The target is a bacterial DUF503 domain-containing protein.

Target sequence: MSVSFSEEMNAGICRIKLHLSESQSLKDKRRIVKSIISRLRSQYNISIAEVDDQDLWQLITLGIACVSNQNHHVDETLSKVMSFIAKNYPELEIVDQDVEILSAP

Starting nanobody, numbered sequentially along the chain: QVQLQESGGGLVQPGSSLRLSCAASGFFFGFLNMHWVRQAPGKGPEWVSIIRYTDGSTNYATSVKGRFSISRDNPSKTLYLQMNSLRPEDSAVYYCARGPSGFSVEELMEESRYRGQGTQVTVSS

Folding the sequences together gives this model.
């Protein structure tokens, strides 16, 4: 439900699952998760956290949110995040993603 | 919401060609492997083909290799299956699906059935 009196607020929420076939320990996984989160936070105006599977060696589940007054900026930001992960972490496979983009007051 | 909308099926004679399309939305299409699966009435699901997002590489079930070709167009978020030299045993509902190469055909069918209705291909003389 939204009421548009002025500029629209757009929010994007993405949950992605990454598979790390070469992980040898939970410590190795956590190092990679910290690296991903730190680098993405520094480059993009997003909120990001590991939201599930914290105890699994080979699966990473990240939640990502961003807000903009332009719908295409939300979509572009989340697309760049996906591209960043794919390019900078070739040892990871993106195995699932759910994306919702909302217009709200 | 993830949606996968298959189209392009129909009733054709043996030896004909068809091109199936799958329009995708609700996810970043260029960052997942895509598959075709099919199911004929009274039979279990059958995996048909994969195209990988990392390098565009493909694989096919033995029953369709050399006759079918999978492709994708990332800007239009569309997956394709070119089916040549169609046979009666190719008759099925065809579904596109997302998922890693390690998914079973049952997992791929589950991913597909919540997302779209499939497209019917019927090959008969």
């Amino acid at each position: 439900m939204s009421v548009s009196f002025s500029e629209e607020m757009n929010a994007g929420i993405c949950r992605i699952k990454l598979h790390l076939s070469e992980s040898q320990s939970l410590k190795d996984k956590r190092r990679i998760v910290k690296s991903i989160i730190s680098r993405l936070r520094s480059q993009y105006n997003i909120s990001i956290a590991e939201v599930d599977d914290q105890d699994l060696w080979q699966l990473i589940t990240l939640g990502i949110a961003c807000v903009s007054n332009q719908n295409h900026h939300v979509d572009e930001t989340l697309s760049k995040v996906m591209s960043f992960i794919a390019k900078n972490y070739p040892e990871l496979e993106i195995v699932d993603q759910d994306v919702e983009i909302l217009s709200a007051p | 919401q993830v949606q996968l909308q298959e189209s392009g099926g129909g009733l054709v004679q043996p030896g004909s060609s068809l091109r199936l399309s799958c329009a995708a939305s609700g996810f970043f299409f260029g960052f997942l492997n895509m598959h075709w699966v099919r199911q004929a009435p009274g039979k279990g699901p059958e995996w048909v083909s994969i195209i990988r997002y990392t390098d565009g590489s493909t694989n096919y079930a033995t029953s369709v290799k050399g006759r079918f070709s999978i492709s994708r167009d990332n800007p239009s978020k569309t997956l394709y299956l070119q089916m040549n030299s169609l046979r009666p045993e190719d008759s099925a509902v065809y579904y596109c699906a997302r998922g890693p190469s390690g998914f079973s055909v049952e997992e791929l069918m589950e991913e597909s059935r919540y997302r779209g209705q499939g497209t019917q291909v019927t090959v008969s003389s």

All structures here are models, and every effect on binding comes from a computed interface score rather than an experiment.

## Design 1: Gly26Met, Pro100Gln

Together, Gly26Met in CDR1 and Pro100Gln in CDR3 reduced predicted binding relative to the start. Gly26 had made a backbone hydrogen bond with target Val99, whereas methionine only grazed target Gln97. Gln100 kept proline's contact with target Val95, reached Glu93 and hydrogen-bonded to His19. However, binder Phe27 changed partners and Leu32 lost target Ile94 and Val95, so disturbing CDR1 may have outweighed those gains.

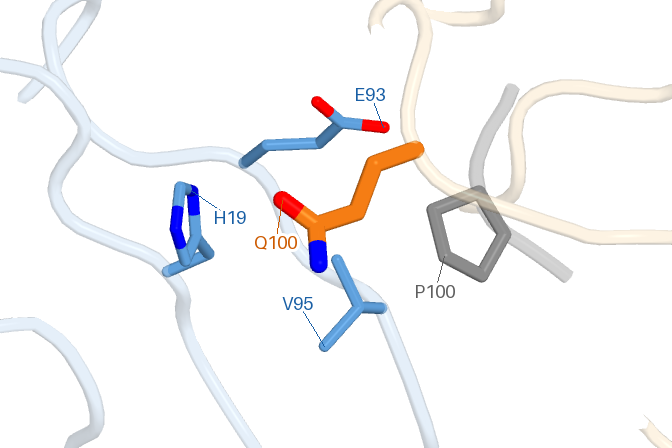
Pro100Gln is shown with the old side chain gray, the new one orange, and target His19, Glu93 and Val95 blue. Each close-up shows one of several predicted models, with close polar atoms joined by dashes; only those that persist from model to model count as bonds in the text.

## Design 2: Phe28Leu, Tyr53Gly

Pairing Phe28Leu in CDR1 with Tyr53Gly in CDR2 was predicted to be strongly deleterious. In the start, Phe28 lay against the target's helical Leu78, Ser79 and Met82 and strand residue Val99, while Tyr53 touched target Ile94 and hydrogen-bonded to its backbone. The variant could not be placed reliably, so lost aromatic packing is only a plausible explanation.

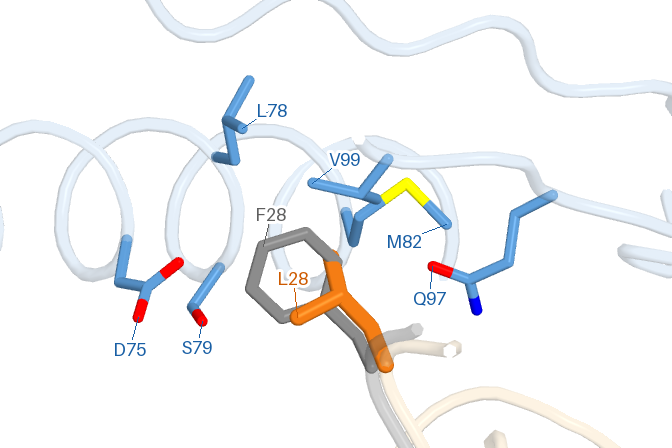
Phe28Leu is shown with target Asp75, Leu78, Ser79, Met82, Gln97 and Val99.

## Design 3: Tyr53Trp

Tyr53Trp alone was far inferior to the start by the score. Tryptophan is bulkier than tyrosine and lacks its hydroxyl, which could have upset the hydrogen bond to target Ile94, but there was no dependable model to check this against.

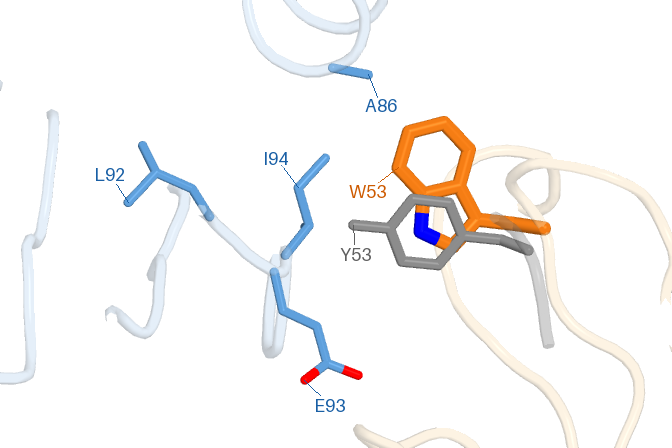
Tyr53Trp appears beside target Ala86, Leu92, Glu93 and Ile94.

## Design 4: Phe31Thr

Phe31Thr in CDR1 was predicted to be roughly neutral, and the start remained the best design so far. The ring had covered target Met82, Ser83, Ala86 and Ile94. Threonine kept only Met82 but added a hydrogen bond to target Gln97. Binder Tyr53 picked up target Ala86, while Gly26 lost its backbone bond, so gains and losses appear to have balanced.

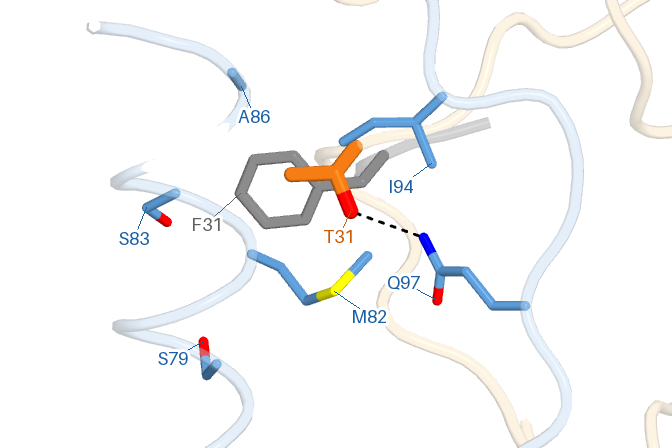
Phe31Thr is drawn among target Ser79, Met82, Ser83, Ala86, Ile94 and Gln97.

## Design 5: Phe27Thr, Phe28Leu

With Phe27Thr and Phe28Leu, the nanobody was expected to be a weaker binder than the start. Thr27 only brushed target Gln97, where the ring had rested. Leu28 retained most of phenylalanine's contacts but lost target Ser79. Binder Gly26, Phe31 and Leu32 also lost contacts, suggesting a generally looser CDR1.

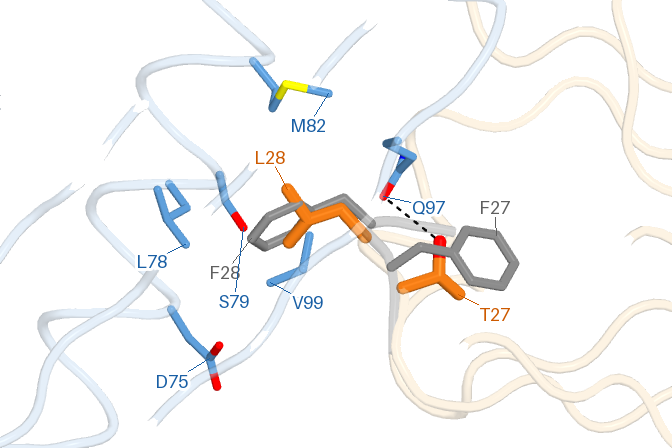
Phe27Thr and Phe28Leu are shown with target Asp75, Leu78, Ser79, Met82, Gln97 and Val99.

## Design 6: Asn33Ser

Asn33Ser in CDR1 improved predicted binding and was carried forward. Asparagine had hydrogen-bonded to target Glu93, which the shorter serine scarcely reached. The contacts do not explain the gain, a reminder that a modelled hydrogen bond need not be a net benefit.

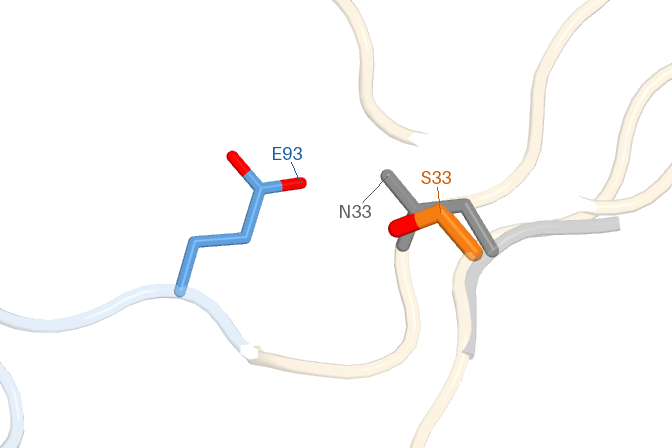
Asn33Ser appears next to target Glu93.

## Design 7: Phe28Leu, Tyr53Trp

Adding Phe28Leu and Tyr53Trp to the Ser33 design left predicted binding essentially unchanged, and neither was kept. Leu28 held target Leu78, Met82, Val99 and the backbone bond to Gln97, a smaller footprint than phenylalanine's. Trp53 lost the hydrogen bond to target Ile94 but lay against both Ile94 and Ala86. Binder Arg113 gained a salt bridge to target Asp96, while also approaching the like-charged target Arg15. Compared with design 3, this suggests that tolerance of Trp53 depended on the surrounding sequence.

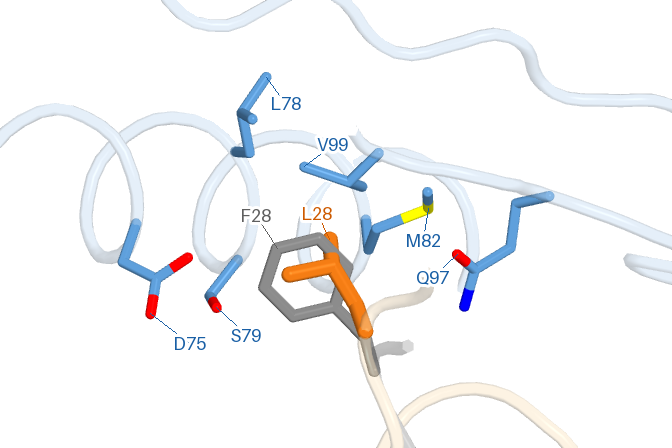
Target Asp75, Leu78, Ser79, Met82, Gln97 and Val99 are drawn around Phe28Leu.

## Design 8: Phe27Gln, Leu32Lys

The CDR1 pair Phe27Gln and Leu32Lys was computed to be highly unfavorable against the Ser33 design, and its binding mode was uncertain. Phe27 had made only glancing contact with target Gln97, but Leu32 had stretched along the target strand from Ile94 to Gln97. Burying a charge there is the likelier problem, although neither mutation was tested alone.

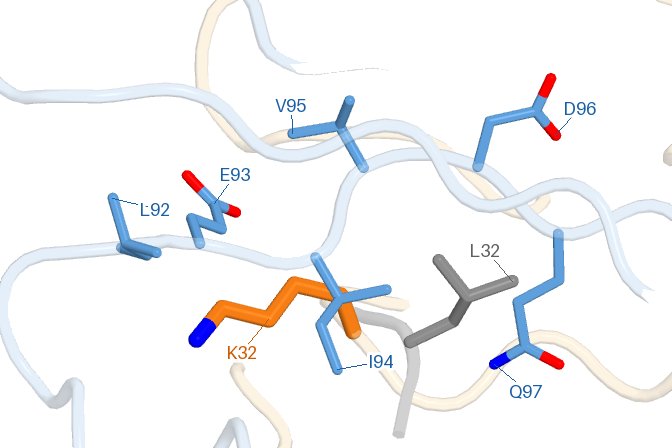
Leu32Lys, overlaid on the earlier design's pose, is shown with target Leu92 through Gln97.

## Design 9: Leu32Ala, Pro100Leu

Predicted binding was reduced when Leu32Ala and Pro100Leu were added to the Ser33 design. Alanine gave up leucine's coverage of the strand, keeping just a light touch on target Gln97, and position 100 moved from target Val95 to Asp96. New salt bridges from binder Arg113 to target Asp96 and Asp98 apparently could not make up for the lost hydrophobic contact.

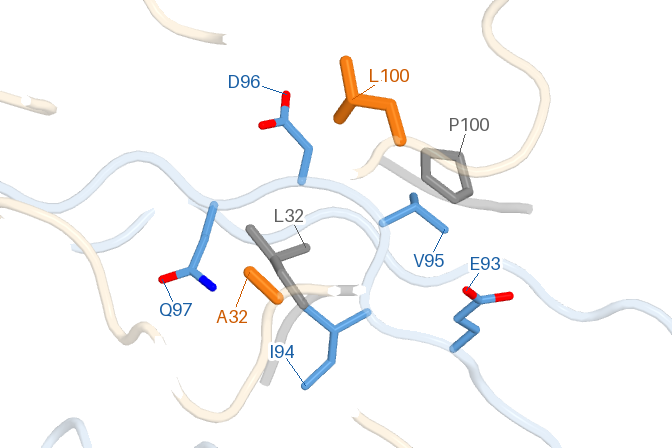
Leu32Ala and Pro100Leu appear alongside target Glu93 through Gln97.

## Design 10: Phe27Pro, Phe31Leu

Phe27Pro with Phe31Leu was expected to give a much weaker binder than the Ser33 design. Phe31 had contacted target Met82, Ser83, Ala86 and Ile94, with its backbone bonded to Gln97. No reliable complex emerged. Since position 31 had tolerated threonine earlier, proline may have distorted CDR1, though leucine cannot be cleared.

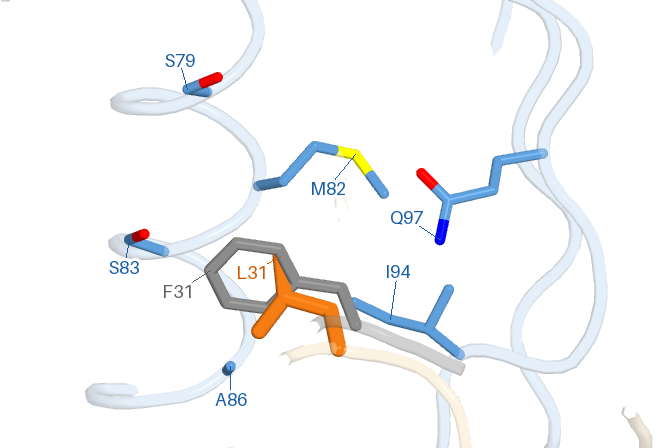
Phe31Leu is shown with target Ser79, Met82, Ser83, Ala86, Ile94 and Gln97.

## Design 11: Tyr53Leu, Pro100Tyr

Combining Tyr53Leu and Pro100Tyr was far inferior by the score to the best design so far. Leucine's side chain cannot replace tyrosine's hydrogen bond to target Ile94, and a large ring might not fit where Pro100 met target Val95. Both ideas remain conjecture because the variant's placement was uncertain.

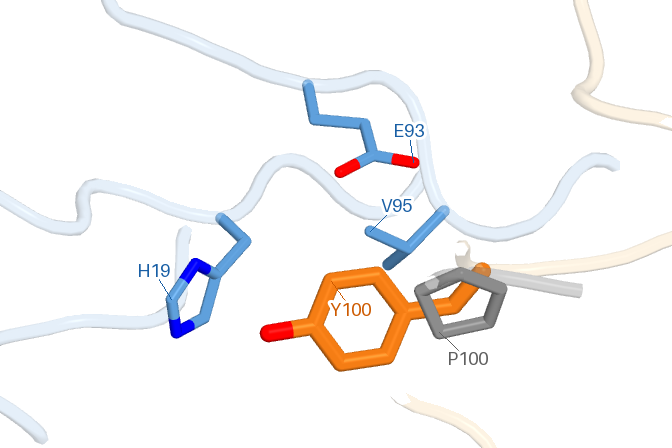
Pro100Tyr is drawn near target His19, Glu93 and Val95.

## Design 12: Pro100Ser, Arg113Lys

The CDR3 mutations Pro100Ser and Arg113Lys were predicted to be beneficial and joined Ser33 in the best design so far. Serine preserved the contact with target Val95 and added a hydrogen bond to Glu93. Lys113 just reached target Asp96, whereas arginine had lacked a steady partner. Binder Tyr114 also settled against target Asp96 and hydrogen-bonded to it, although Leu32 lost target Gln97. Hydroxyl groups plausibly suit this acidic strand, but the two mutations' contributions cannot be separated.

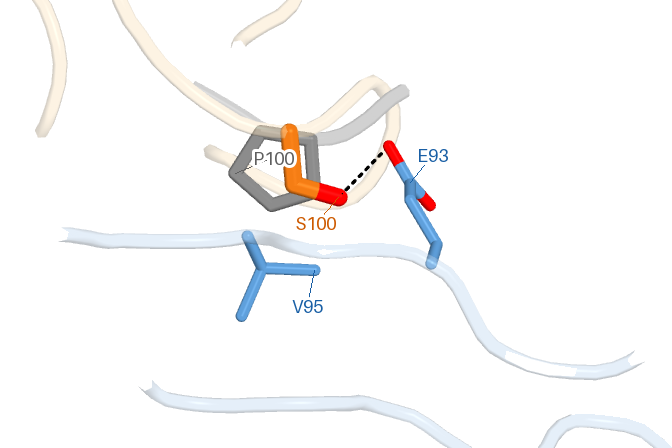
Pro100Ser appears with target Glu93 and Val95.

## Design 13: Phe31Thr, Tyr53Trp

On this new background, Phe31Thr plus Tyr53Trp sharply reduced predicted binding and gave no trustworthy pose. Phe31 had covered target Met82, Ser83 and Ala86, while Tyr53 held target Ile94. The earlier single mutations point toward tryptophan, but design 7 showed that its effect could vary.

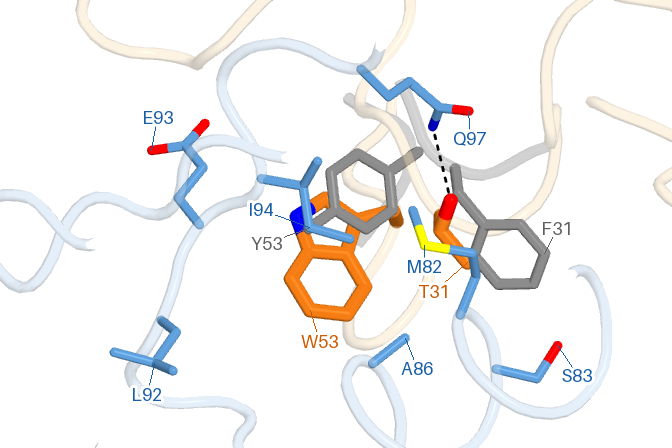
Phe31Thr and Tyr53Trp are shown with target residues including Met82, Ser83, Ala86 and Ile94.

## Design 14: Phe28Asn, Gly99Ile

Phe28Asn and the CDR3 mutation Gly99Ile were computed to be very unfavorable relative to design 12. Asparagine is a poor chemical match for target Leu78, Met82 and Val99, and isoleucine adds bulk where binder Gly99 had skimmed target Val95. Either could have been responsible, and the model was too uncertain to tell.

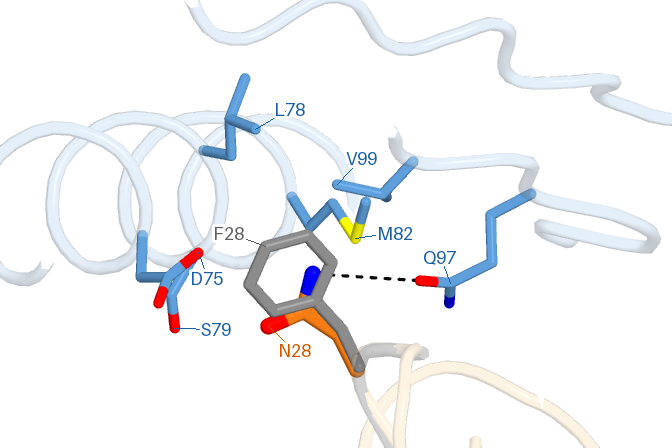
Phe28Asn is drawn among target Asp75, Leu78, Ser79, Met82, Gln97 and Val99.

## Design 15: Tyr53Trp, Ser101Glu

Adding Tyr53Trp and Ser101Glu to design 12 was predicted to be strongly deleterious. Trp53 kept a hydrogen bond to the backbone of target Ile94 and also contacted Ala86 and Glu93, but binder Phe31 lost target Ala86 and its backbone bond to Gln97. In CDR3, Ser101 had lightly touched target Glu93, while glutamate found no stable partner. Charge repulsion may have contributed, though the contacts alone do not explain so large a drop.

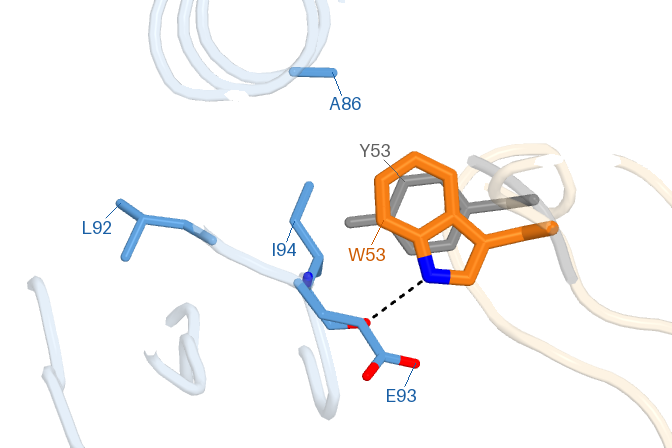
Target Ala86, Leu92, Glu93 and Ile94 are shown around Tyr53Trp.

## Design 16: Gly102Leu, Glu110Asn

With Gly102Leu and Glu110Asn in CDR3, the nanobody was expected to be a stronger binder than design 12, and both were kept. Leucine rested against target His19, where glycine had made no lasting contact. Position 110 had no steady target partner before or after. Binder Lys113 gained a salt bridge to target Asp98, and Phe27 settled against target Gln97. The added packing and the removal of a negative charge from a binder facing an acidic strand could both have helped.

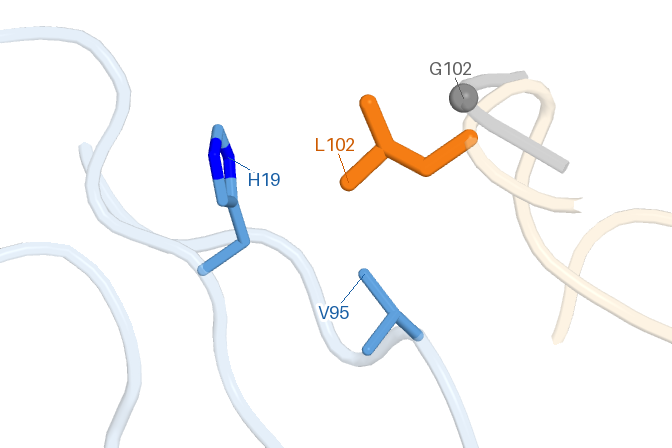
Gly102Leu appears beside target His19 and Val95.

## Design 17: Phe31Tyr, Arg98Tyr

Phe31Tyr together with Arg98Tyr in CDR3 was inferior to design 16 by the score. Tyr31 kept phenylalanine's contacts and added target Ile94. Arg98 had formed a salt bridge with target Asp96 and a hydrogen bond to the backbone of Gln97, whereas Tyr98 only touched and hydrogen-bonded to Asp96. Binder Lys113 and Tyr114 also lost their links to target Asp98 and Asp96, respectively, so disruption of this polar network is the likelier cause.

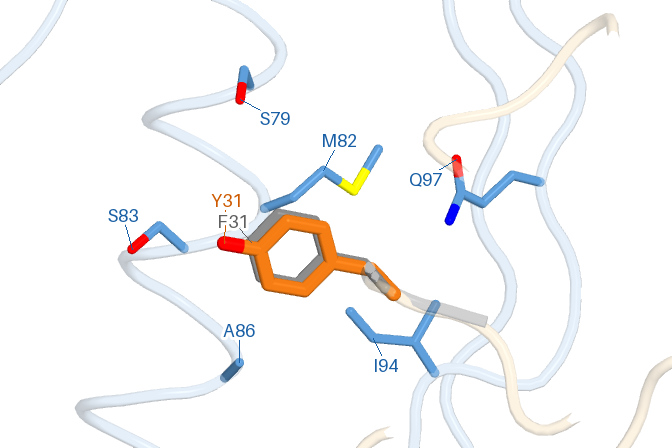
Phe31Tyr is shown with target Ser79, Met82, Ser83, Ala86, Ile94 and Gln97.

## The best design and what the predictions favor

Design 16 was the best overall, carrying Asn33Ser, Pro100Ser, Gly102Leu, Glu110Asn and Arg113Lys. It was far superior to the start by the score, and its interface was modelled with confidence.

Final sequence: QVQLQESGGGLVQPGSSLRLSCAASGFFFGFLSMHWVRQAPGKGPEWVSIIRYTDGSTNYATSVKGRFSISRDNPSKTLYLQMNSLRPEDSAVYYCARGSSLFSVEELMNESKYRGQGTQVTVSS

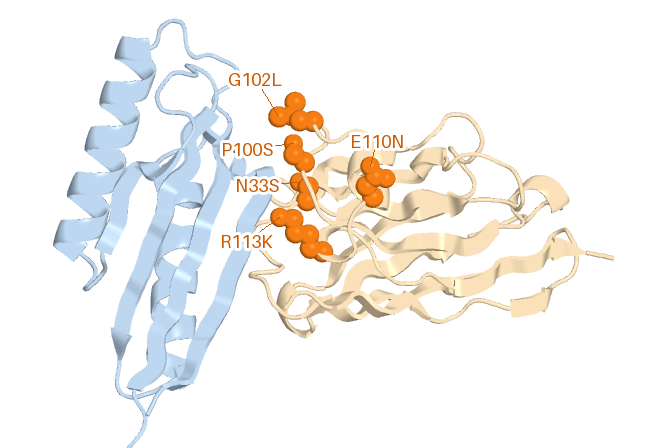
The final complex is shown with the target pale blue, the binder pale orange and side chains that differ from the start as orange spheres.

The predictions favor a hydrophobic CDR1 spanning the target's helix and strand. Binder Phe28 covers target Leu78, Met82 and Val99, Phe31 continues along the helix, and both make backbone hydrogen bonds to target Gln97. Binder Leu32 lies along the strand, with a small serine preferred to asparagine at 33. Leucine at 28 and threonine at 31 were each tolerated in one setting, without gain. Tyrosine was the most dependable choice at binder position 53, where it both contacts and hydrogen-bonds to target Ile94.

From CDR3, the predictions favor positive charges and hydrogen-bond donors facing the acidic strand: Arg98 and Tyr114 for target Asp96, Ser100 for target Glu93, and Lys113 for target Asp98. Binder Leu102 adds nonpolar contact with target His19.

The models argue against a charged or very short side chain at binder position 32, a polar one at 28, proline at 27, bulk at 26, 99 or 100, an acid at 101, and replacing Tyr53 or Arg98. Most of these warnings come from paired mutations, so they apply more firmly to the combinations than to any single residue.